Interviewer: What surface does this minibinder cover?

Designer: A largely helical patch on shikimate kinase from Youngiibacter, with nonpolar side chains flanked by an arginine and an aspartate. All structures and outcomes here are computed predictions, untested by experiment.

Interviewer: The target sequence is: MRIFIVGMPGSGKTTLGRLLAAATGMRAVDTDRLITEKYGKTPSRIITEEGEKTFRELERETLDEVLKMDDLIISTGGGFPIFGGNMDRMLEDSHVIYIKTSIDVLWKRLKHDKTRPLSNSHDKLRKLYSERKPFYERAGIIIDGSLDSRANLAKALEKVSVLGIVKKSQ

The starting binder is: MSPAVLTFAAIAEGMYKFYKMRGLKPSKLEAAQGRVDAFLDEFARDVKGDGLSERQVAAIRDETRRRAARLAQ

Structure prediction before any mutation:
């Protein structure tokens, strides 16, 4: 079983990924951390020094790698589902959880975080949200990112615990 | 029953349902109980900072065991 977690920066993807992994006994990975470990630079540094096209190719390669793995929970960078047909490939062979979080909640979480170059103003965050929302909303499971992490874990477990039952009925 | 107790009982029930879906046999339900108990014990150590009492933790364990027993049938 593979489960991707998608959503805007500040939606709580990494936290849900770690909690869900601890509860299920599955392995947790983060696509931005995998790229950082493999490439020796953070996503923001790669984009600044080598360009966005280079970073999106690294994301596509990371998707190739994780699709060969099983019993995996993958927390994705905010742009990961948007580019390279990645969302189609994720939906084809895996389950996807979208942590849907309102723009106001995201802004409160992010307005002091200067490490994220694409979300450093409310107007930029709003534009980014409107561009990305149609991709995230294709997820088969949607969770309210305004709830606390324990409520989100309870909901995620409820949704993922029935996935095999539905498929087997046919 | 407090919202925190209900939330944690829902987590534990979700864990049991997930293990059952993954093909956990009844003879291995003890191992699943141990995993849920270990998760609750870690949470209880953190939760003293979150305001849950030892009585609330005991209530979570009791509710979790009741739900687990029903799922084992």
């Amino acid at each position: 079983m593979r489960i991707f977690i998608v959503g805007m920066p500040g939606s709580g993807k990494t936290t849900l990924g770690r909690l869900l992994a601890a509860a299920t006994g599955m392995r947790a990975v983060d696509t931005d951390r995998l790229i950082t470990e493999k490439y020796g630079k953070t996503p923001s540094r790669i984009i600044t020094e080598e360009g966005e096209k280079t970073f999106r190719e690294l994301e596509r390669e990371t998707l190739d790698e994780v699709l060969k793995m099983d019993d995996l929970i993958i927390s994705t960078g905010g742009g990961f589902p948007i580019f390279g047909g990645n969302m189609d490939r994720m939906l084809e062979d895996s389950h996807v959880i979208y942590i849907k979080t309102s723009i106001d909640v995201l802004w409160k979480r992010l307005k002091h975080d200067k490490t994220r170059p694409l979300s450093n103003s409310h107007d930029k965050l709003r534009k980014l949200y409107s561009e990305r929302k149609p991709f995230y909303e294709r997820a088969g499971i949607i969770i309210d990112g305004s709830l606390d992490s324990r409520a989100n874990l309870a909901k995620a477990l409820e949704k993922v615990s029935v996935l095999g039952i539905v498929k087997k009925s046919q | 029953m407090s919202p925190a107790v209900l939330t944690f009982a829902a987590i534990a029930e979700g864990m049991y349902k997930f293990y059952k879906m993954r093909g956990l046999k009844p003879s291995k339900l003890e191992a699943a109980q141990g995993r849920v108990d270990a998760f609750l014990d870690e949470f209880a150590r953190d939760v003293k900072g979150d305001g849950l009492s030892e009585r609330q933790v005991a209530a979570i364990r009791d509710e979790t065991r009741r739900r687990a027993a029903r799922l084992a049938q």

How do they meet?

Designer: The binder's first helix lays I11, M15, F18, Y19 and M21 across the patch, and its R22 forms a salt bridge with target D71. From the second helix, F39 touches target A22 and L153, and F43 rests on target R150.

Interviewer: What happens to binding with G14→K + F18→H?

Designer: It likely drops sharply. In the first helix, G14 grazes target L157 and S161, while F18 covers target M1, T24, M26, V160 and S161. The mutant has no reliable placement. Lysine may crowd the interface, or histidine may be too polar, but the effects aren't separated.

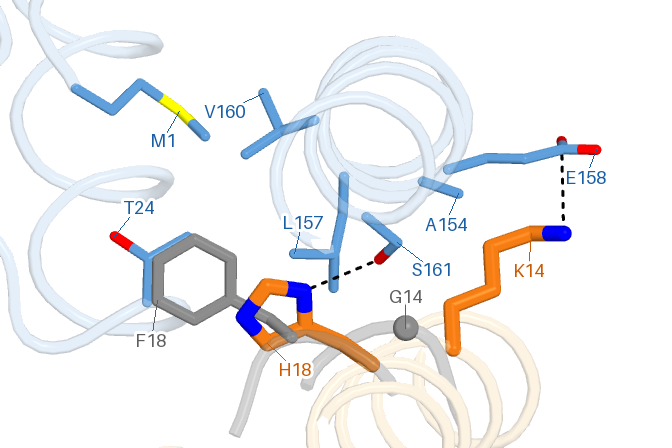
G14→K + F18→H near target M1, T24, L157, V160 and S161, with old side chains gray, new ones orange and target residues blue. Dashes in these pictures mark polar contacts in a single prediction; a bond that most other predictions lack is treated as absent in the text.

Interviewer: If M15→F + D50→E were built, would it beat the start?

Designer: Probably not; it should fall far short. First-helix M15 originally touches target A23 and L157, and loop residue D50 pairs with target R150. Afterward the binding geometry is uncertain. Glutamate keeps the charge, so I suspect the rigid ring, though either mutation could be responsible.

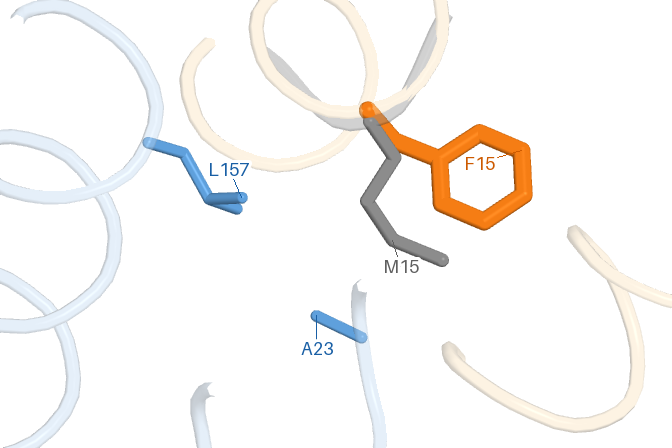
M15→F beside target A23 and L157.

Interviewer: Might F18→L + R22→Y bind more poorly?

Designer: Yes, poorer binding is expected. The smaller leucine keeps target V160 and S161 but loses M1, T24 and M26. Tyrosine touches target M1 and replaces the salt bridge to D71 with a hydrogen bond. Reduced coverage and lost charge pairing could both matter.

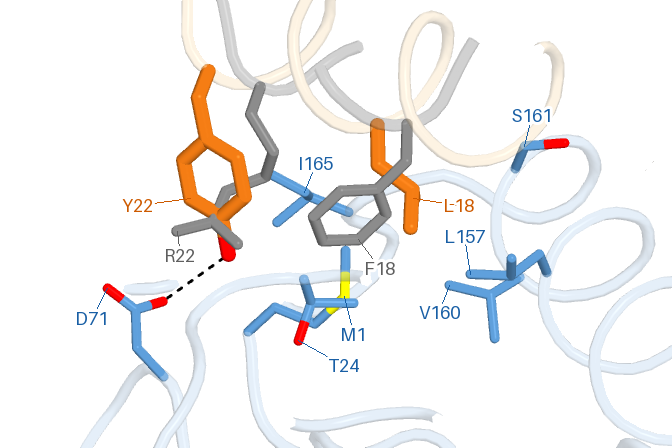
F18→L + R22→Y with target M1, T24, D71, V160 and S161.

Interviewer: Does R35→H improve affinity?

Designer: No, predicted affinity is about steady, so the start stays. This second-helix arginine only brushes target T24, and histidine only brushes target A22 and A23, so little seems to be at stake.

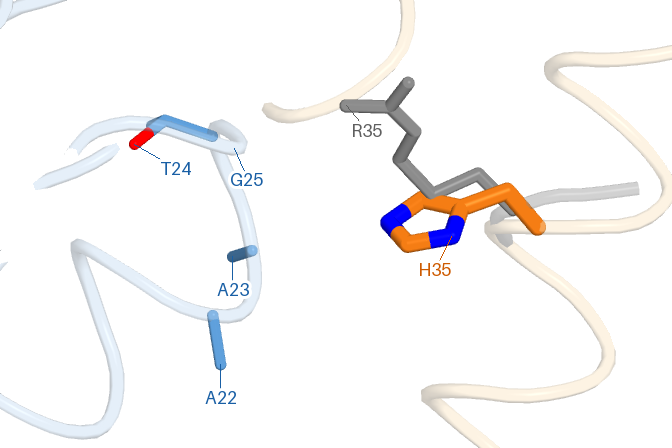
R35→H near target A22, A23, T24 and G25.

Interviewer: Should I prioritize A68→V + R70→E?

Designer: Yes, predicted binding rises greatly, making this the best design so far, and both mutations carry forward. Neither third-helix position steadily touches the target, before or after. Elsewhere, the backbones of G14 and F18 gain hydrogen bonds to target S161, and R35 settles against target T24, while some packing on target L157 and S161 disappears. The effect may be indirect, and neither mutation can take sole credit.

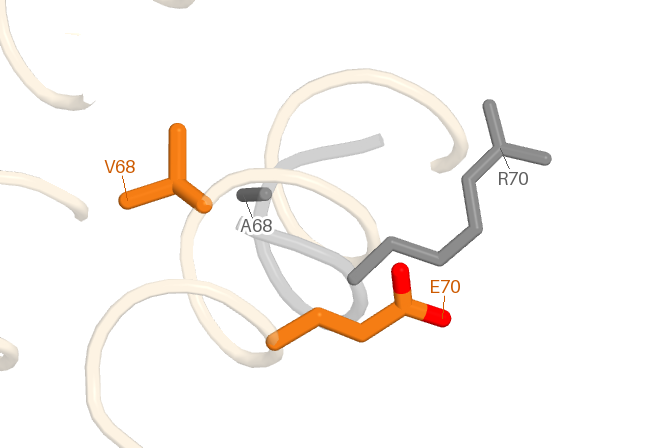
A68→V + R70→E, with the old binder overlaid on the new pose and no target residue close enough to draw.

Interviewer: Can you tell me whether I11→Y damages the interface?

Designer: Yes, binding likely suffers badly. On the first helix, isoleucine fits against target R150, L153 and A154. Tyrosine loses the R150 contact, and the new contacts from binder G14 and R35 also go. The long ring may be too bulky here.

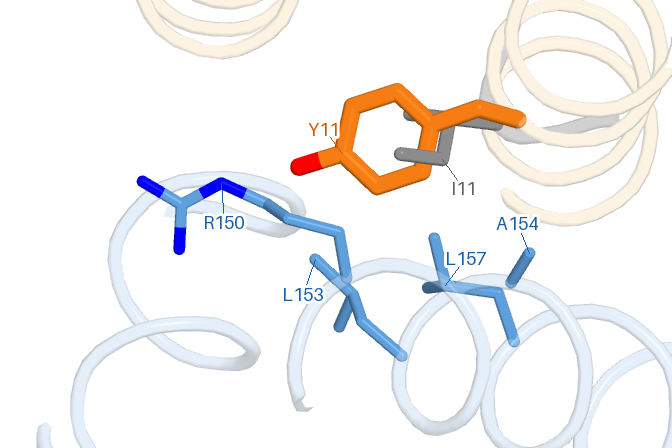
I11→Y among target R150, L153, A154 and L157.

Interviewer: What does L52→E do to binding?

Designer: It likely goes up, and the mutation is kept. Neither residue at this third-helix position has a lasting target contact, and the backbone hydrogen bonds to target S161 vanish. The contacts don't explain the gain.

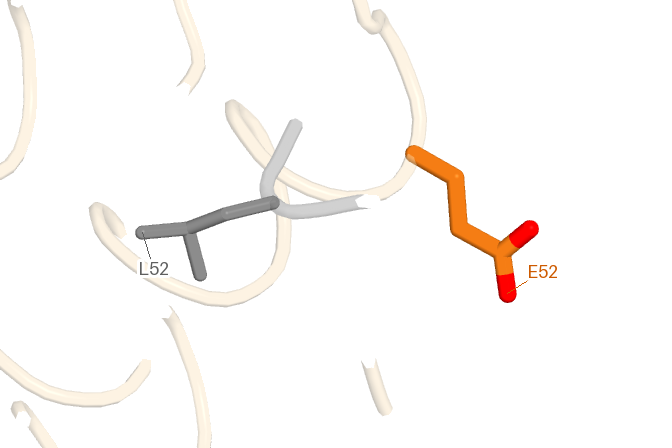
L52→E, with the old binder overlaid on the new pose and no target residue within drawing range.

Interviewer: Would F18→L + R22→K, if built, beat the best design so far?

Designer: Probably not; it should bind far more weakly. Beforehand, F18 lies against target T24, M26 and V160, while R22 touches target M1 and pairs with D71. No dependable pose emerges afterward. Keeping nonpolar character and positive charge apparently isn't enough, so side-chain shape may matter at one or both positions.

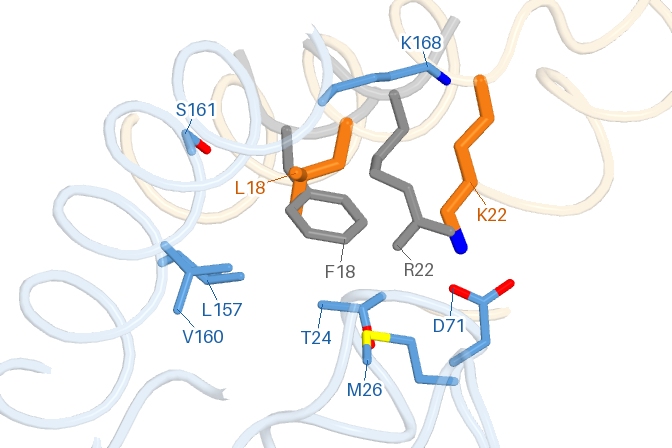
F18→L + R22→K with target T24, M26, D71 and V160.

Interviewer: Might A31→P weaken binding?

Designer: No, binding should be similar, and it isn't adopted. Neither alanine nor proline engages the target steadily. Proline often disrupts helices, but this spot in the second helix seems to tolerate it.

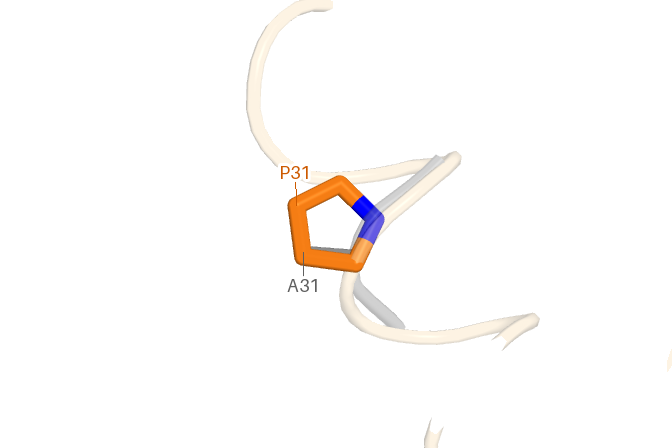
A31→P, with no target residue near enough to show.

Interviewer: Could you tell me whether Y19→S + R22→E improves affinity?

Designer: No, predicted affinity drops steeply. Y19 normally hydrogen-bonds to the backbone of target A23 and leans on T24, while R22 pairs with target D71. The mutant can't be placed with confidence. Serine is probably too short to substitute, and glutamate may repel that aspartate.

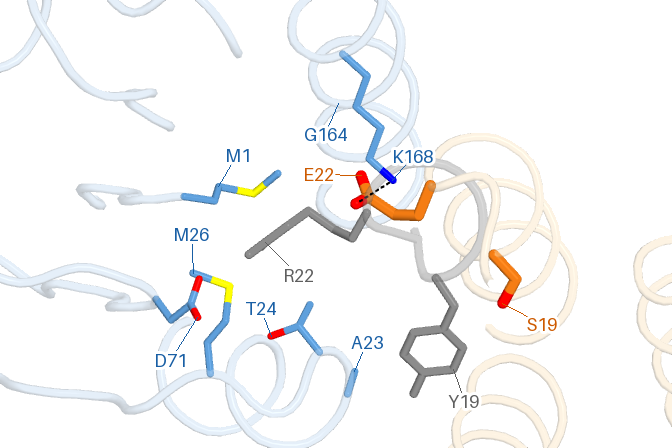
Y19→S + R22→E near target M1, A23, T24 and D71.

Interviewer: Does F18→W deserve priority?

Designer: Not particularly; modelled binding is about unchanged, so phenylalanine stays. Tryptophan keeps target T24, M26 and V160, adds M1, and makes hydrogen bonds with T24 and S161. However, binder Y19 loses target T24 and binder R22 loses target M1, which may offset those gains.

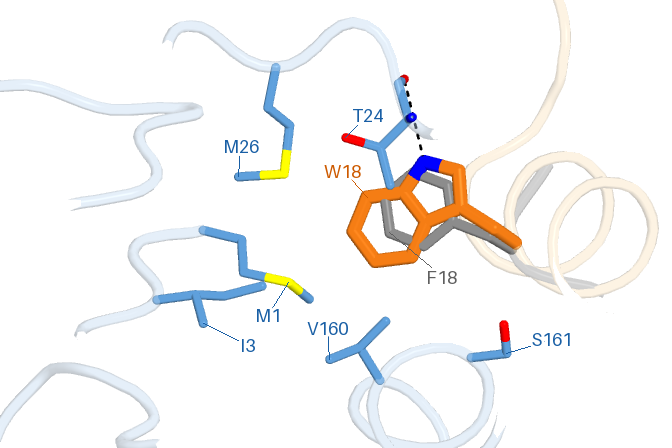
F18→W among target M1, T24, M26, V160 and S161.

Interviewer: Does E42→S harm the interface?

Designer: No, binding likely holds, though the mutation isn't kept. In the best design so far, this second-helix glutamate lies against target R150 and forms a salt bridge with it. Serine hydrogen-bonds to that arginine through both backbone and side chain, which may compensate.

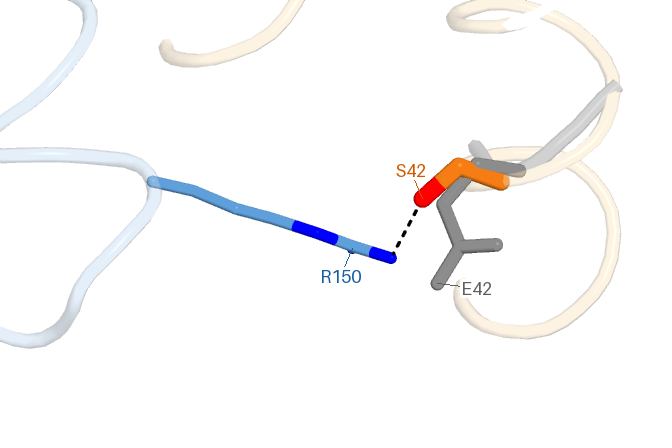
E42→S beside target R150.

Interviewer: What happens to binding with M15→L + R22→F?

Designer: It likely falls a long way. Leucine keeps methionine's contact with target A23 and adds L157. Phenylalanine still touches target M1 but cannot pair with D71, and binder Y19 and M21 lose some packing. The missing salt bridge is a plausible cause, though it isn't isolated.

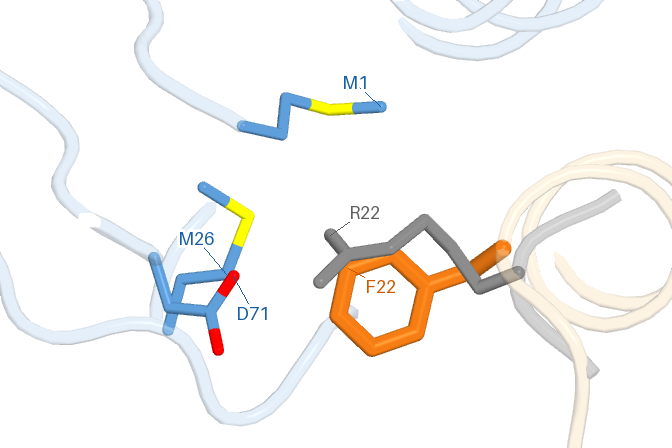
R22→F with target M1, M26 and D71.

Interviewer: Assuming F43→W were made, would it beat the best design so far?

Designer: Probably not; it should fall short. Tryptophan keeps this second-helix position against target R150 and also reaches L153, while binder M15 and F18 gain packing. Those added contacts don't explain the decline, although a larger ring might strain the fit.

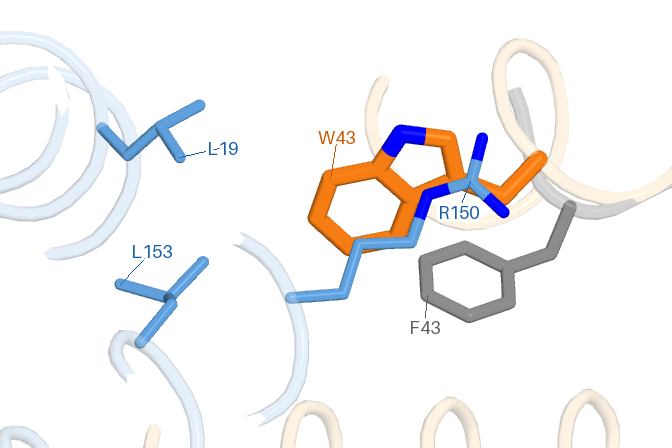
F43→W near target L19, R150 and L153.

Interviewer: Would you expect M21→F + E42→K to bind more poorly?

Designer: Yes, weaker binding is predicted. Flexible M21, on the first helix, touches target M1 and the stretch from S161 to G164; phenylalanine retains only M1 and S161. Lysine loses glutamate's contact with target R150, which may repel it. Either loss could contribute.

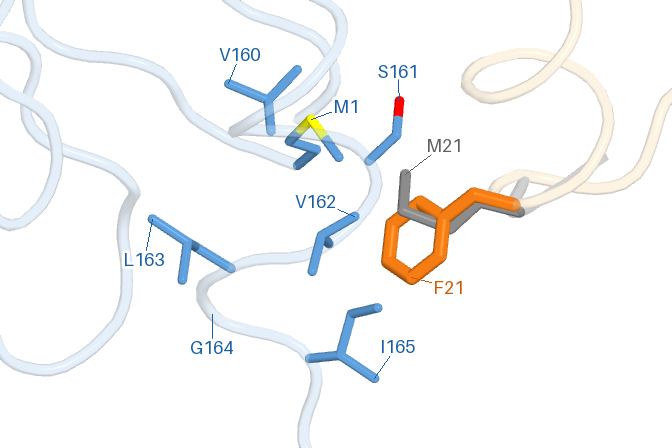
M21→F beside target M1 and V160 through I165.

Interviewer: Does K17→A + L40→A improve affinity?

Designer: Yes, predicted affinity improves, and both are kept. First-helix position 17 only skims target S161 either way, and second-helix position 40 has no steady target contact. Binder F18 gains target M1 and L157, plus a backbone hydrogen bond to S161, while binder E42 loses its salt bridge and Y19 and M21 shed some packing. Smaller side chains may let the helices resettle, but their separate roles are unknown.

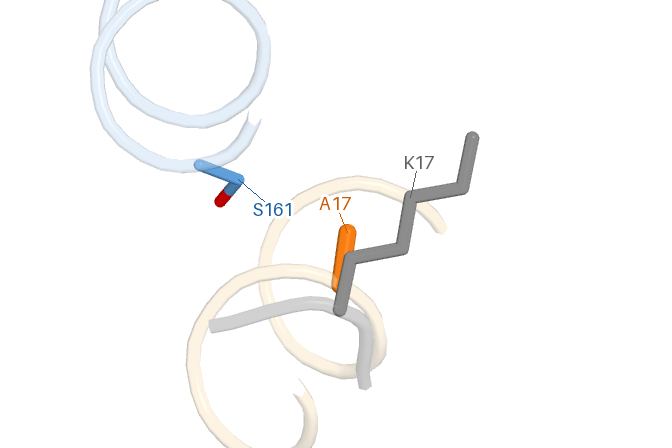
K17→A beside target S161.

Interviewer: Which design is best overall?

Designer: The one carrying K17→A + L40→A + L52→E + A68→V + R70→E. It is predicted to bind far better than the start, with a confidently modelled interface. Its sequence is: MSPAVLTFAAIAEGMYAFYKMRGLKPSKLEAAQGRVDAFADEFARDVKGDGESERQVAAIRDETRRRVAELAQ

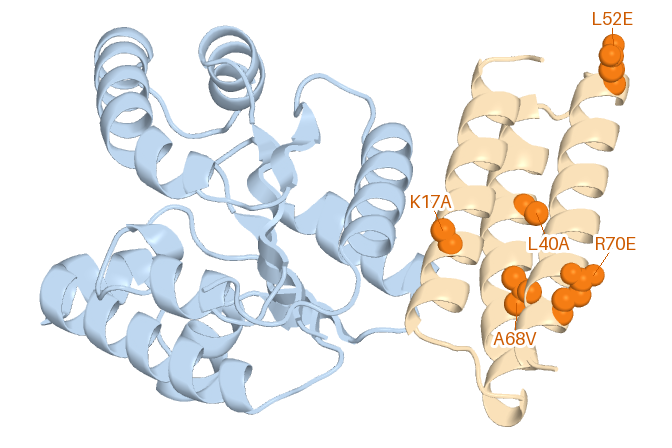
The final complex, with the target pale blue, the binder pale orange and side chains that differ from the start as orange spheres.

Interviewer: What does this target want from a binder?

Designer: The predictions favor a mostly nonpolar first helix: compact, branched I11 against target R150, L153 and A154; phenylalanine or tryptophan at 18 over target T24, M26 and V160; and flexible methionines at 15 and 21. They also favor Y19 hydrogen-bonding to target A23 and R22 pairing with target D71, though the evidence for 15, 19, 21 and 22 comes from paired mutations. On the second helix, F39 and F43 supply aromatic packing, and target R150 has an acidic partner, binder D46 in the final design.

They disfavor larger rings at 11 and 43, and combinations that shrink F18 or replace R22. The predicted gains come from keeping that binding face and changing positions with little or no direct target contact.